# A minibinder against a flavin reductase-like protein

The surface that the binder covered on this target, a flavin reductase-like domain-containing protein from Pseudomonadota, consisted of an exposed β-strand edge and a short neighboring helix. Leucines, valines and prolines formed a nonpolar patch there, bordered by glutamates.

Target sequence: MNHSIDPRAMRIAFGRFATGVAVVTTLAPDRAPVGLTVNSFSSVSLDPPLVLWGLMQRSALLPVFLESPRFAVNVLAAEQQALSDRFASRADDRFAGVGWEPGGDGMPLLHDALARFECAVEHVFEAGDHLMFLGRVERFEHRDGDPLLFFSSRYAALRPAALAA

Starting binder, 82 residues: MVDMKLVKELMNSKKARGIIAKPKGRIILKVYLEDPEHLSLETKGRKYTFSKKWILKNEDIFERVLKRFGKDAEEVEVVYED

Predicted starting complex, target first:
């Protein structure tokens, strides 16, 4: 069997697709808030309203997200890089000192996010080294502002408008 | 309660197609063969699909999920279909 794909080169190539950055949040069985940073968020459908994100199977949060019937997607704004770093870290209490408020059923919603989608799990399925979470959007909100971007393993920002010159 | 013993029996059975857990006649969890290599769980409008390989590698996690989804079941039955 010939396996010629270099995983390191593949990761670099994947990184050429610029993405936003989001924090996916939910509640543990004891109602403690949990969350993690992802760049795998996608919109899928307007009717029904569906979103998709992926969780690495080795994530310590896998059981929590599998056990929860709901999650929220918090799309981060340009000024929220610190939140992204925090929810990508191994900190024991990622929510310590973080501004958030309860949404429907107590779902953690991060303050000042560019958009927040409250979702019910529609379908969870295996995709290689990830589990994919398809969610049906039950409530959403958004605000004006610039997104936090991710490109080639680095944070990025939108360029200022071309009128500046 | 739906446990890993029943799930493994489902995986290996030629006749069984699913497992249903219910309290007082109301179904709260279905576990069934999606195809020869995959099982699906359905609970309260949600669907979870895993390969048999994944389930056997992650029995601890899968058992937690079964216990959570099948909580309050009073009756467990195996469903057979032709």
């Amino acid at each position: 069997m010939n396996h010629s794909i270099d995983p390191r080169a593949m990761r670099i190539a994947f990184g050429r697709f610029a993405t936003g950055v989001a924090v996916v949040t939910t509640l543990a069985p004891d109602r403690a808030p949990v969350g993690l940073t992802v760049n795998s968020f996608s919109s899928v459908s307007l009717d029904p309203p569906l979103v998709l994100w992926g969780l690495m199977q080795r994530s310590a949060l896998l059981p929590v997200f599998l056990e929860s019937p709901r999650f929220a997607v918090n799309v981060l704004a340009a000024e929220q890089q610190a939140l992204s770093d925090r929810f990508a870290s191994r900190a024991d209490d990622r929510f310590a000192g973080v501004g958030w408020e309860p949404g429907g059923d107590g779902m953690p919603l991060l303050h000042d996010a560019l958009a927040r989608f409250e979702c019910a799990v529609e379908h969870v399925f295996e995709a290689g080294d990830h589990l994919m979470f398809l969610g049906r959007v039950e409530r959403f909100e958004h605000r004006d502002g610039d997104p936090l971007l991710f490109f080639s393993s680095r944070y990025a920002a939108l360029r200022p408008a071309a009128l500046a010159a | 309660m739906v446990d890993m013993k029943l799930v493994k029996e489902l995986m290996n059975s030629k006749k069984a197609r699913g497992i249903i857990a219910k309290p007082k006649g109301r179904i709260i969890l279905k576990v069934y063969l999606e195809d020869p290599e995959h099982l699906s769980l359905e609970t309260k409008g949600r669907k979870y699909t895993f390969s048999k390989k994944w389930i056997l590698k992650n029995e601890d996690i899968f058992e937690r999920v079964l216990k959570r989804f099948g909580k309050d079941a009073e009756e467990v039955e195996v469903v057979y279909e032709d």

All structures and effects on binding described here came from a prediction model, and none was measured at the bench.

At the start, the binder's fourth strand, including Arg46 to Ser51, ran alongside target Val121 to Glu126. Trp54, in the binder's second helix, reached target Gln57, while its third helix lay across target Pro63, Leu66 and Glu67. Each mutant was made from the incumbent, the best design up to that point, and compared with it.

## R46M

R46M, in the binder's fourth strand, gave a predicted loss. Methionine rested against target Pro69 and Val121 just as arginine had, but binder Tyr48 shifted from target Val121 to Leu66, and binder Phe50 lost touch with that leucine. This rearrangement, or the removal of a positive charge near target Glu122, may have been responsible.

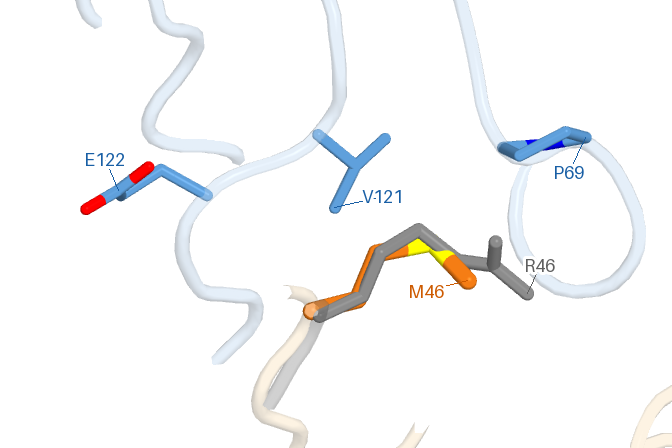
R46M beside target Pro69, Val121 and Glu122, with the old side chain gray, the new one orange and target residues blue. These views use one predicted model apiece and draw its polar contacts as dashes; a bond that most other predictions lack is treated as absent in the text.

## T49S, F50W and R64E

Together, T49S, F50W and R64E made a far poorer predicted binder. In the incumbent, Thr49 had hydrogen-bonded to target His123, Phe50 had nestled against target Leu66 and Leu131, and Arg64 had formed a salt bridge with target Glu67. The model could not place the mutant reliably. Crowding by tryptophan and repulsion between glutamates were both plausible, but could not be separated.

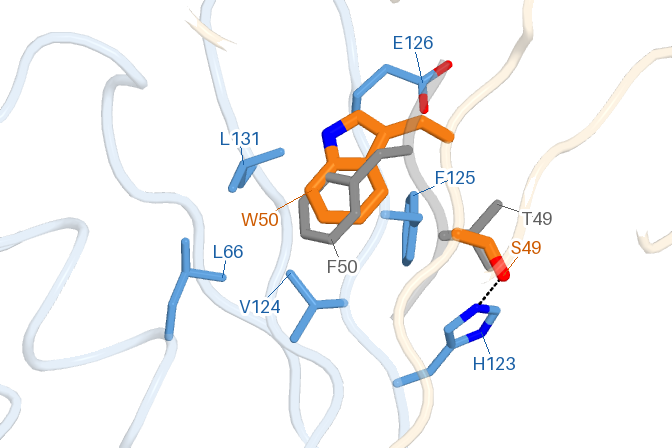
T49S and F50W with target Leu66, His123 to Glu126, and Leu131.

## R64N

Predicted affinity fell with R64N. From the binder's third helix, arginine had leaned on target Pro63 and paired with Glu67, whereas asparagine only grazed the glutamate. The short, neutral amide probably lacked both the reach and the charge for this site.

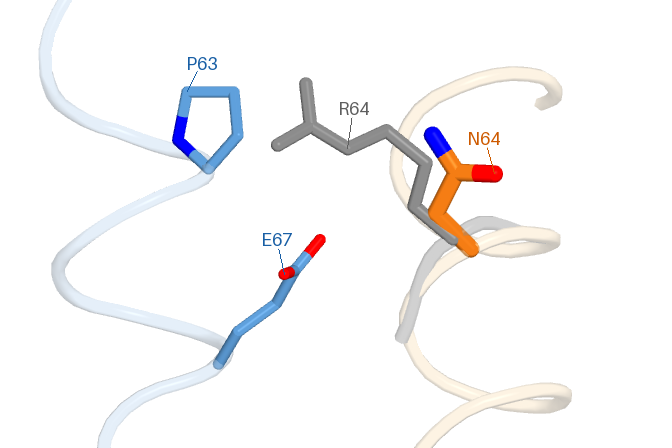
R64N opposite target Pro63 and Glu67.

## S40A

S40A left predicted binding about the same and was not kept. Neither serine nor alanine made steady contact with the target from this position in the binder's third strand, so the hydroxyl appeared dispensable.

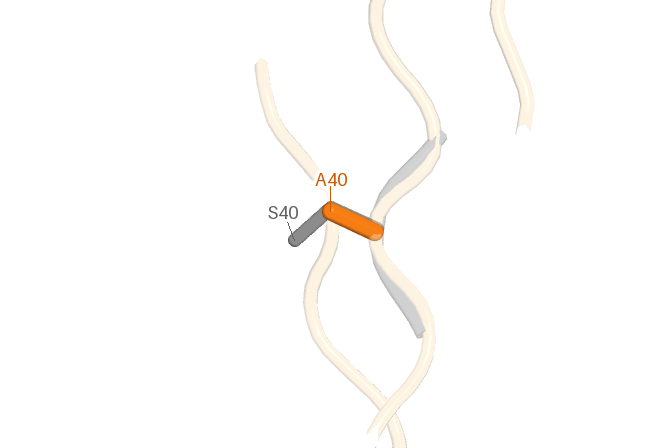
S40A, with no target residue close enough to draw.

## R68Q

The R68Q mutant was less likely to bind, by the model. Arginine had extended from the binder's third helix to target Pro29, while glutamine settled against target Glu67 instead. A neutral side chain may have offered less beside this acidic rim than a long, positive one.

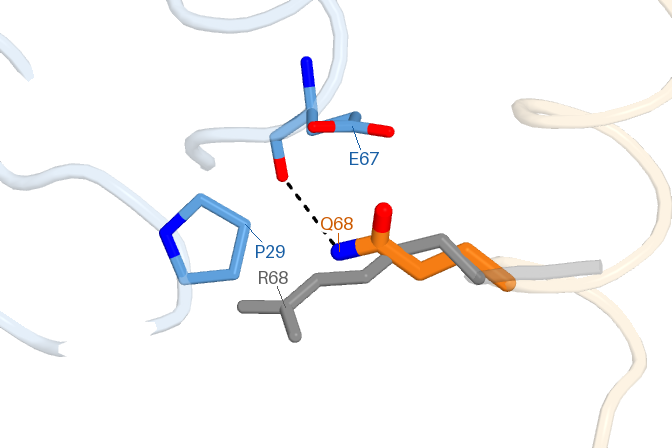
R68Q with target Pro29 and Glu67.

## R46M, K47R and S51Y

A large predicted loss followed R46M, K47R and S51Y, all in the binder's pairing strand. Previously, Arg46 had covered target Pro69 and Val121, Lys47 had made backbone hydrogen bonds with target Glu122 and Val124, and Ser51 had hydrogen-bonded to target Glu126. No dependable complex emerged. Since R46M alone had cost less, the other mutations probably added to the damage, perhaps because tyrosine was too bulky to stand in for serine.

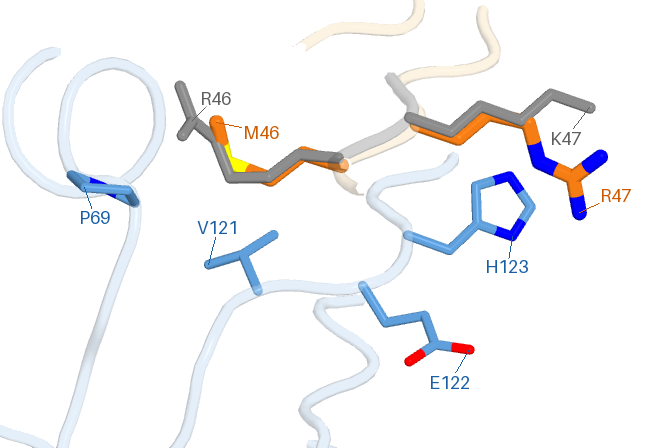
K47R and R46M beside target Pro69 and Val121 to His123.

## R46K, R68E and F69L

With R46K, R68E and F69L, predicted binding was much weaker. Binder Arg46 had met target Pro69 and Val121, Arg68 had reached target Pro29, and Phe69 had just brushed target Leu66 and Glu67. The mutant's position on the target was uncertain. Charge reversal near Glu67 was a reasonable suspect, consistent with R68Q, though it was not tested alone.

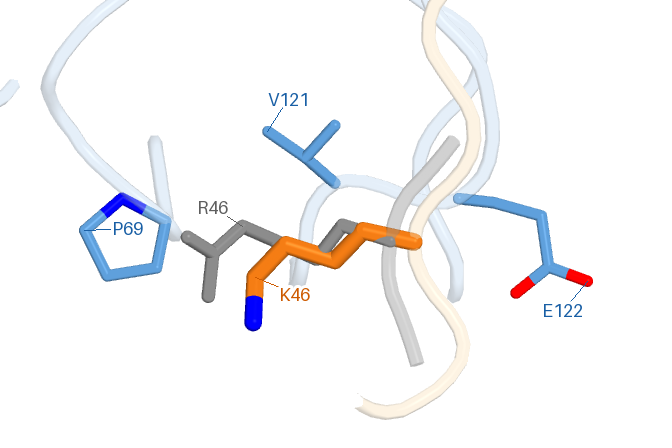
R46K with target Pro69, Val121 and Glu122.

## K47N, F50E and W54I

Combining K47N, F50E and W54I lowered predicted affinity sharply. Binder Lys47 had lain along target His123, Phe50 against target Leu66 and Leu131, and Trp54 against target Leu66 and Glu126 while hydrogen-bonding to Gln57. The model found no convincing arrangement afterward. Removing both aromatic side chains and introducing a carboxylate likely spoiled the fit to the leucines.

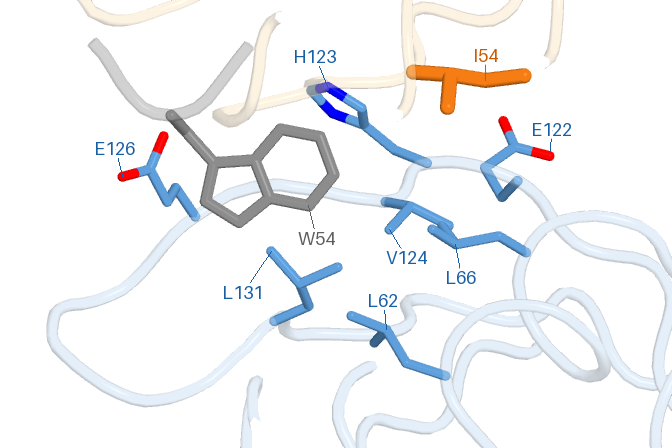
W54I, laid onto the earlier design's pose, with target residues including Leu62, Leu66, Glu126 and Leu131.

## I61F

I61F, in the binder's third helix, produced a poorer predicted binder. Phenylalanine kept isoleucine's contact with target Pro63 and added Leu66, and binder Thr49 gained backbone pairing with target Glu126. However, binder Tyr48 moved from target Val121 to Leu66, and binder Arg64 lost its salt bridge to target Glu67. The larger ring seemed to disturb more than it contributed.

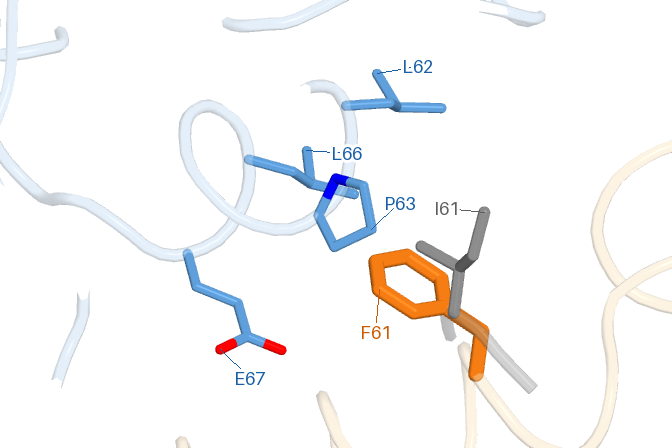
I61F facing target Leu62, Pro63, Leu66 and Glu67.

## L33K

L33K brought a predicted gain, and this mutant replaced the starting design as the incumbent. Neither residue engaged the target steadily from the binder's second strand. Elsewhere, binder Phe69 settled onto target Glu67 and binder Phe50 slipped off target Leu66, an exchange that did not clearly explain the result.

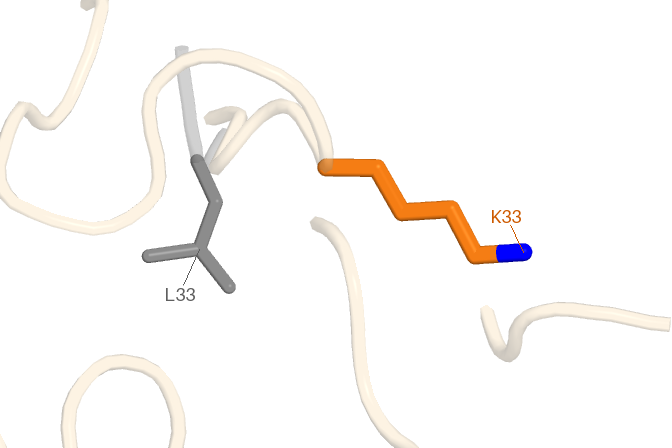
L33K, with the old binder laid onto the new pose and no target residue near enough to draw.

## P23K

Predicted affinity rose with P23K, which was carried forward alongside L33K. This position in the binder's first strand had no lasting target contact before or after, but binder Phe50 regained target Leu66. Proline lacks a backbone amide hydrogen and often distorts strands, so replacing it may have helped through the binder's own fold.

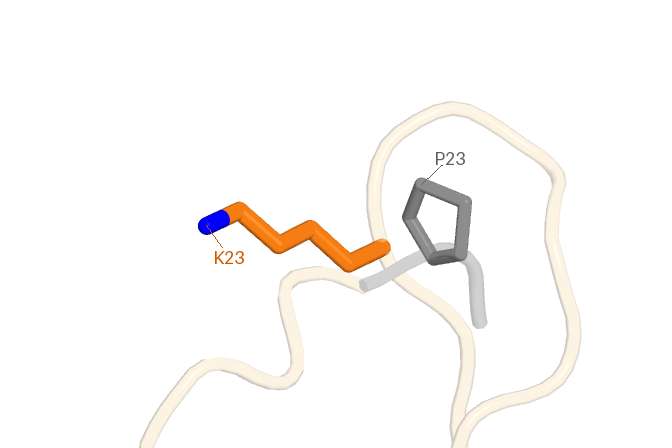
P23K, with no target residue in drawing range.

## K47S, F50K and R68K

The mutant carrying K47S, F50K and R68K was far less likely to bind, by the model. In the incumbent, Lys47 lay along target His123, Phe50 covered target Leu66 and Leu131, and Arg68 now rested on target Glu67 and hydrogen-bonded to its backbone. The new contacts could not be assigned with confidence. Burying lysine against the leucines may have been costly, though any of the mutations could have contributed.

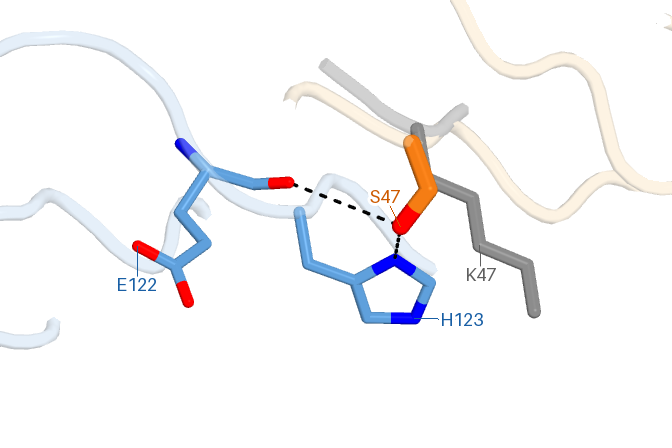
K47S next to target Glu122 and His123.

## K47F, S51A and F69L

K47F, S51A and F69L weakened predicted binding greatly. Binder Lys47 had paired with the target strand, Ser51 had hydrogen-bonded to target Glu126, and Phe69 had touched target Glu67. Alanine had no hydroxyl to offer Glu126, but without a trustworthy structure for the complex, that remained only one possible cause.

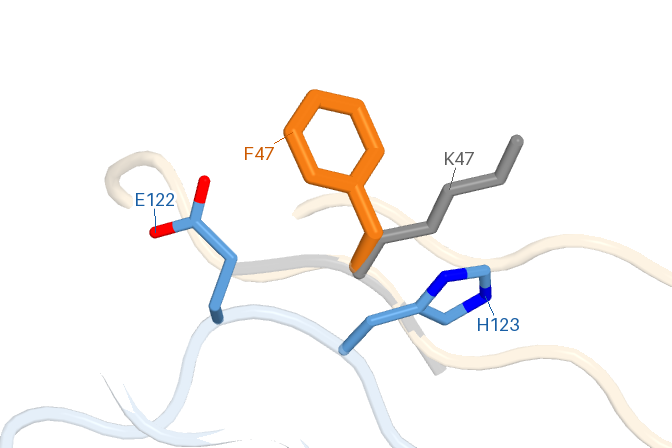
K47F next to target Glu122 and His123.

## K57E

Predicted affinity was essentially unchanged by K57E, and the incumbent stayed. This position in the binder's second helix held no steady target contact with either charge, which probably explained its tolerance.

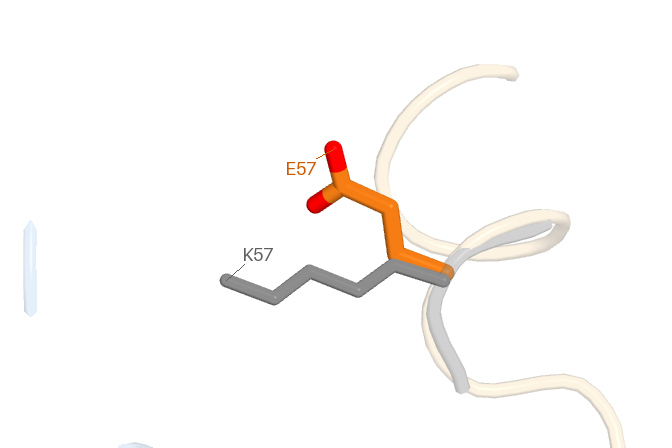
K57E, too far from the target for any of its residues to be drawn.

## M11I, K44E and K53E

M11I, K44E and K53E yielded a better predicted binder, and all were kept. They sat in the binder's first helix, a loop and the second helix, respectively, and none contacted the target consistently before or after. The contacts did not explain the gain, and no single mutation could be credited.

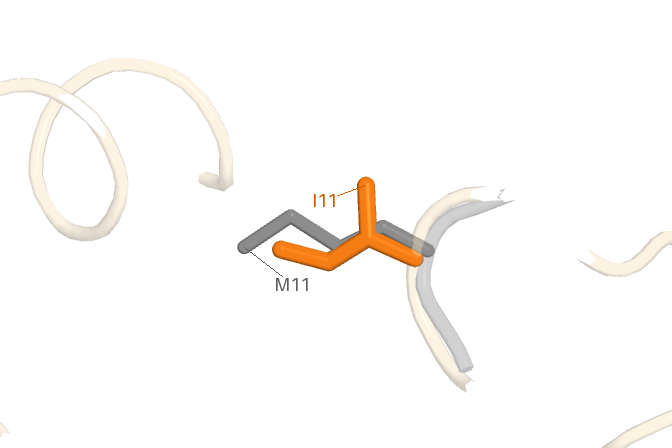
M11I, with no target residue close enough to show.

## F50D

F50D caused a large predicted loss. Phenylalanine had joined the binder's fourth strand to target Leu66 and Leu131, and with aspartate the model no longer settled on a binding mode. A small, charged group presumably could neither cover the leucines nor shed its water cheaply. This isolated a position that had previously changed only in combinations.

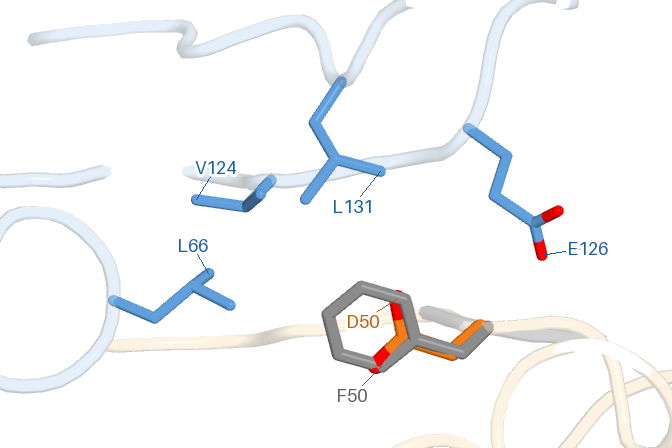
F50D, laid onto the earlier design's pose, with target Leu66, Val124, Glu126 and Leu131.

## K47E, Y48F and F50M

Predicted binding was weaker with K47E, Y48F and F50M. Binder Glu47 preserved lysine's backbone pairing and its contact with target His123. Binder Tyr48 had by now spanned target Leu66, Val121 and Val124, but phenylalanine lost Val121, as did binder Arg46. Binder Met50 kept target Leu131 and traded Leu66 for Val124. Staying nonpolar at positions 48 and 50 may have helped the complex survive, although the individual effects were unresolved.

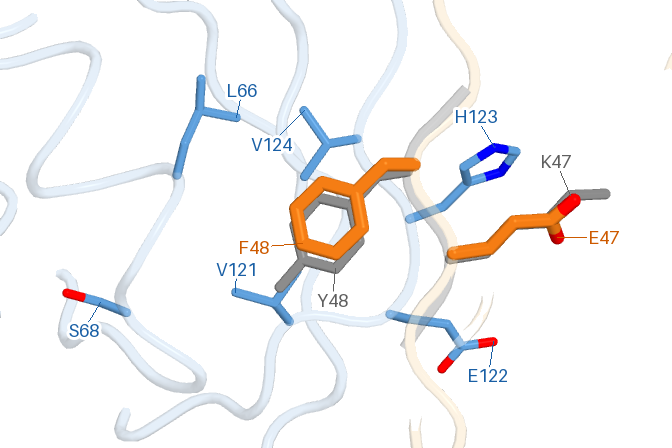
Y48F and K47E with target Leu66, Ser68 and Val121 to Val124.

## Y48L

With Y48L, predicted affinity fell steeply. Leucine retained target Val124 but gave up tyrosine's contacts with Leu66 and Val121. Binder Arg46 gained a hydrogen bond to the backbone of target Ser68, yet binder Ile61 left target Pro63 and binder Arg68 lost its hydrogen bond to target Glu67. The broad ring had apparently helped to seat both the binder's strand and its third helix.

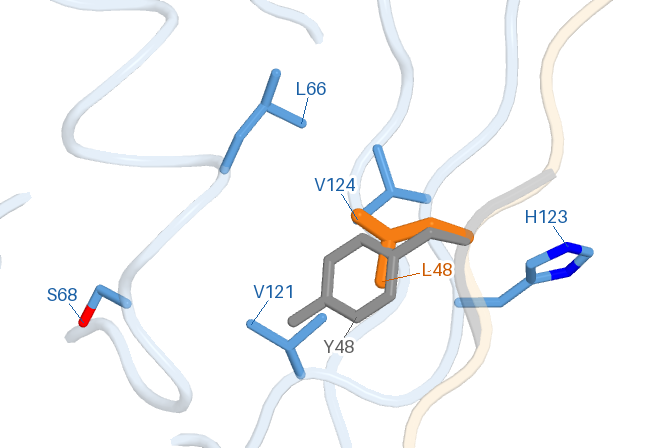
Y48L among target Leu66, Ser68, Val121, His123 and Val124.

## The final design and what the target favored

The best design carried M11I, P23K, L33K, K44E and K53E. It was a far better predicted binder than the starting design, with a confidently modelled interface.

Final sequence: MVDMKLVKELINSKKARGIIAKKKGRIILKVYKEDPEHLSLETEGRKYTFSKEWILKNEDIFERVLKRFGKDAEEVEVVYED

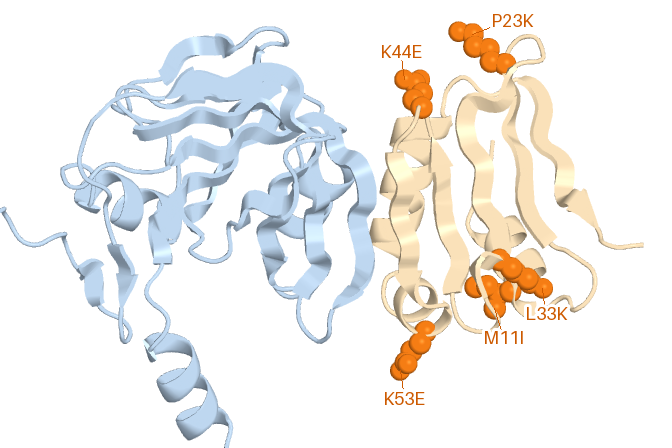
The whole final complex, with the target pale blue, the binder pale orange and side chains that differ from the start as orange spheres.

Every retained mutation lay outside the contact surface. Some added positive charge and others reversed it, so the predicted gains suggested no simple rule about net charge.

The predictions favored a binder strand paired with the target's edge through the backbones of residues 47 and 49, with the small hydroxyl side chains of Thr49 and Ser51 meeting target His123 and Glu126. The clearest preferences were for aromatic Tyr48 and Phe50 over the target's valines and leucines. Around them, the model preferred compact Ile61 against target Pro63 and long, positive arginines at binder positions 46, 64 and 68, the latter two beside target Glu67. Binder Trp54 and Phe69 completed the interface, although, like Lys47, Thr49 and Ser51, they were never changed alone.

By these predictions, the things to avoid were charge at binder position 50, a smaller aliphatic residue at 48, extra bulk at 61, and loss of the arginines along the target's acidic rim.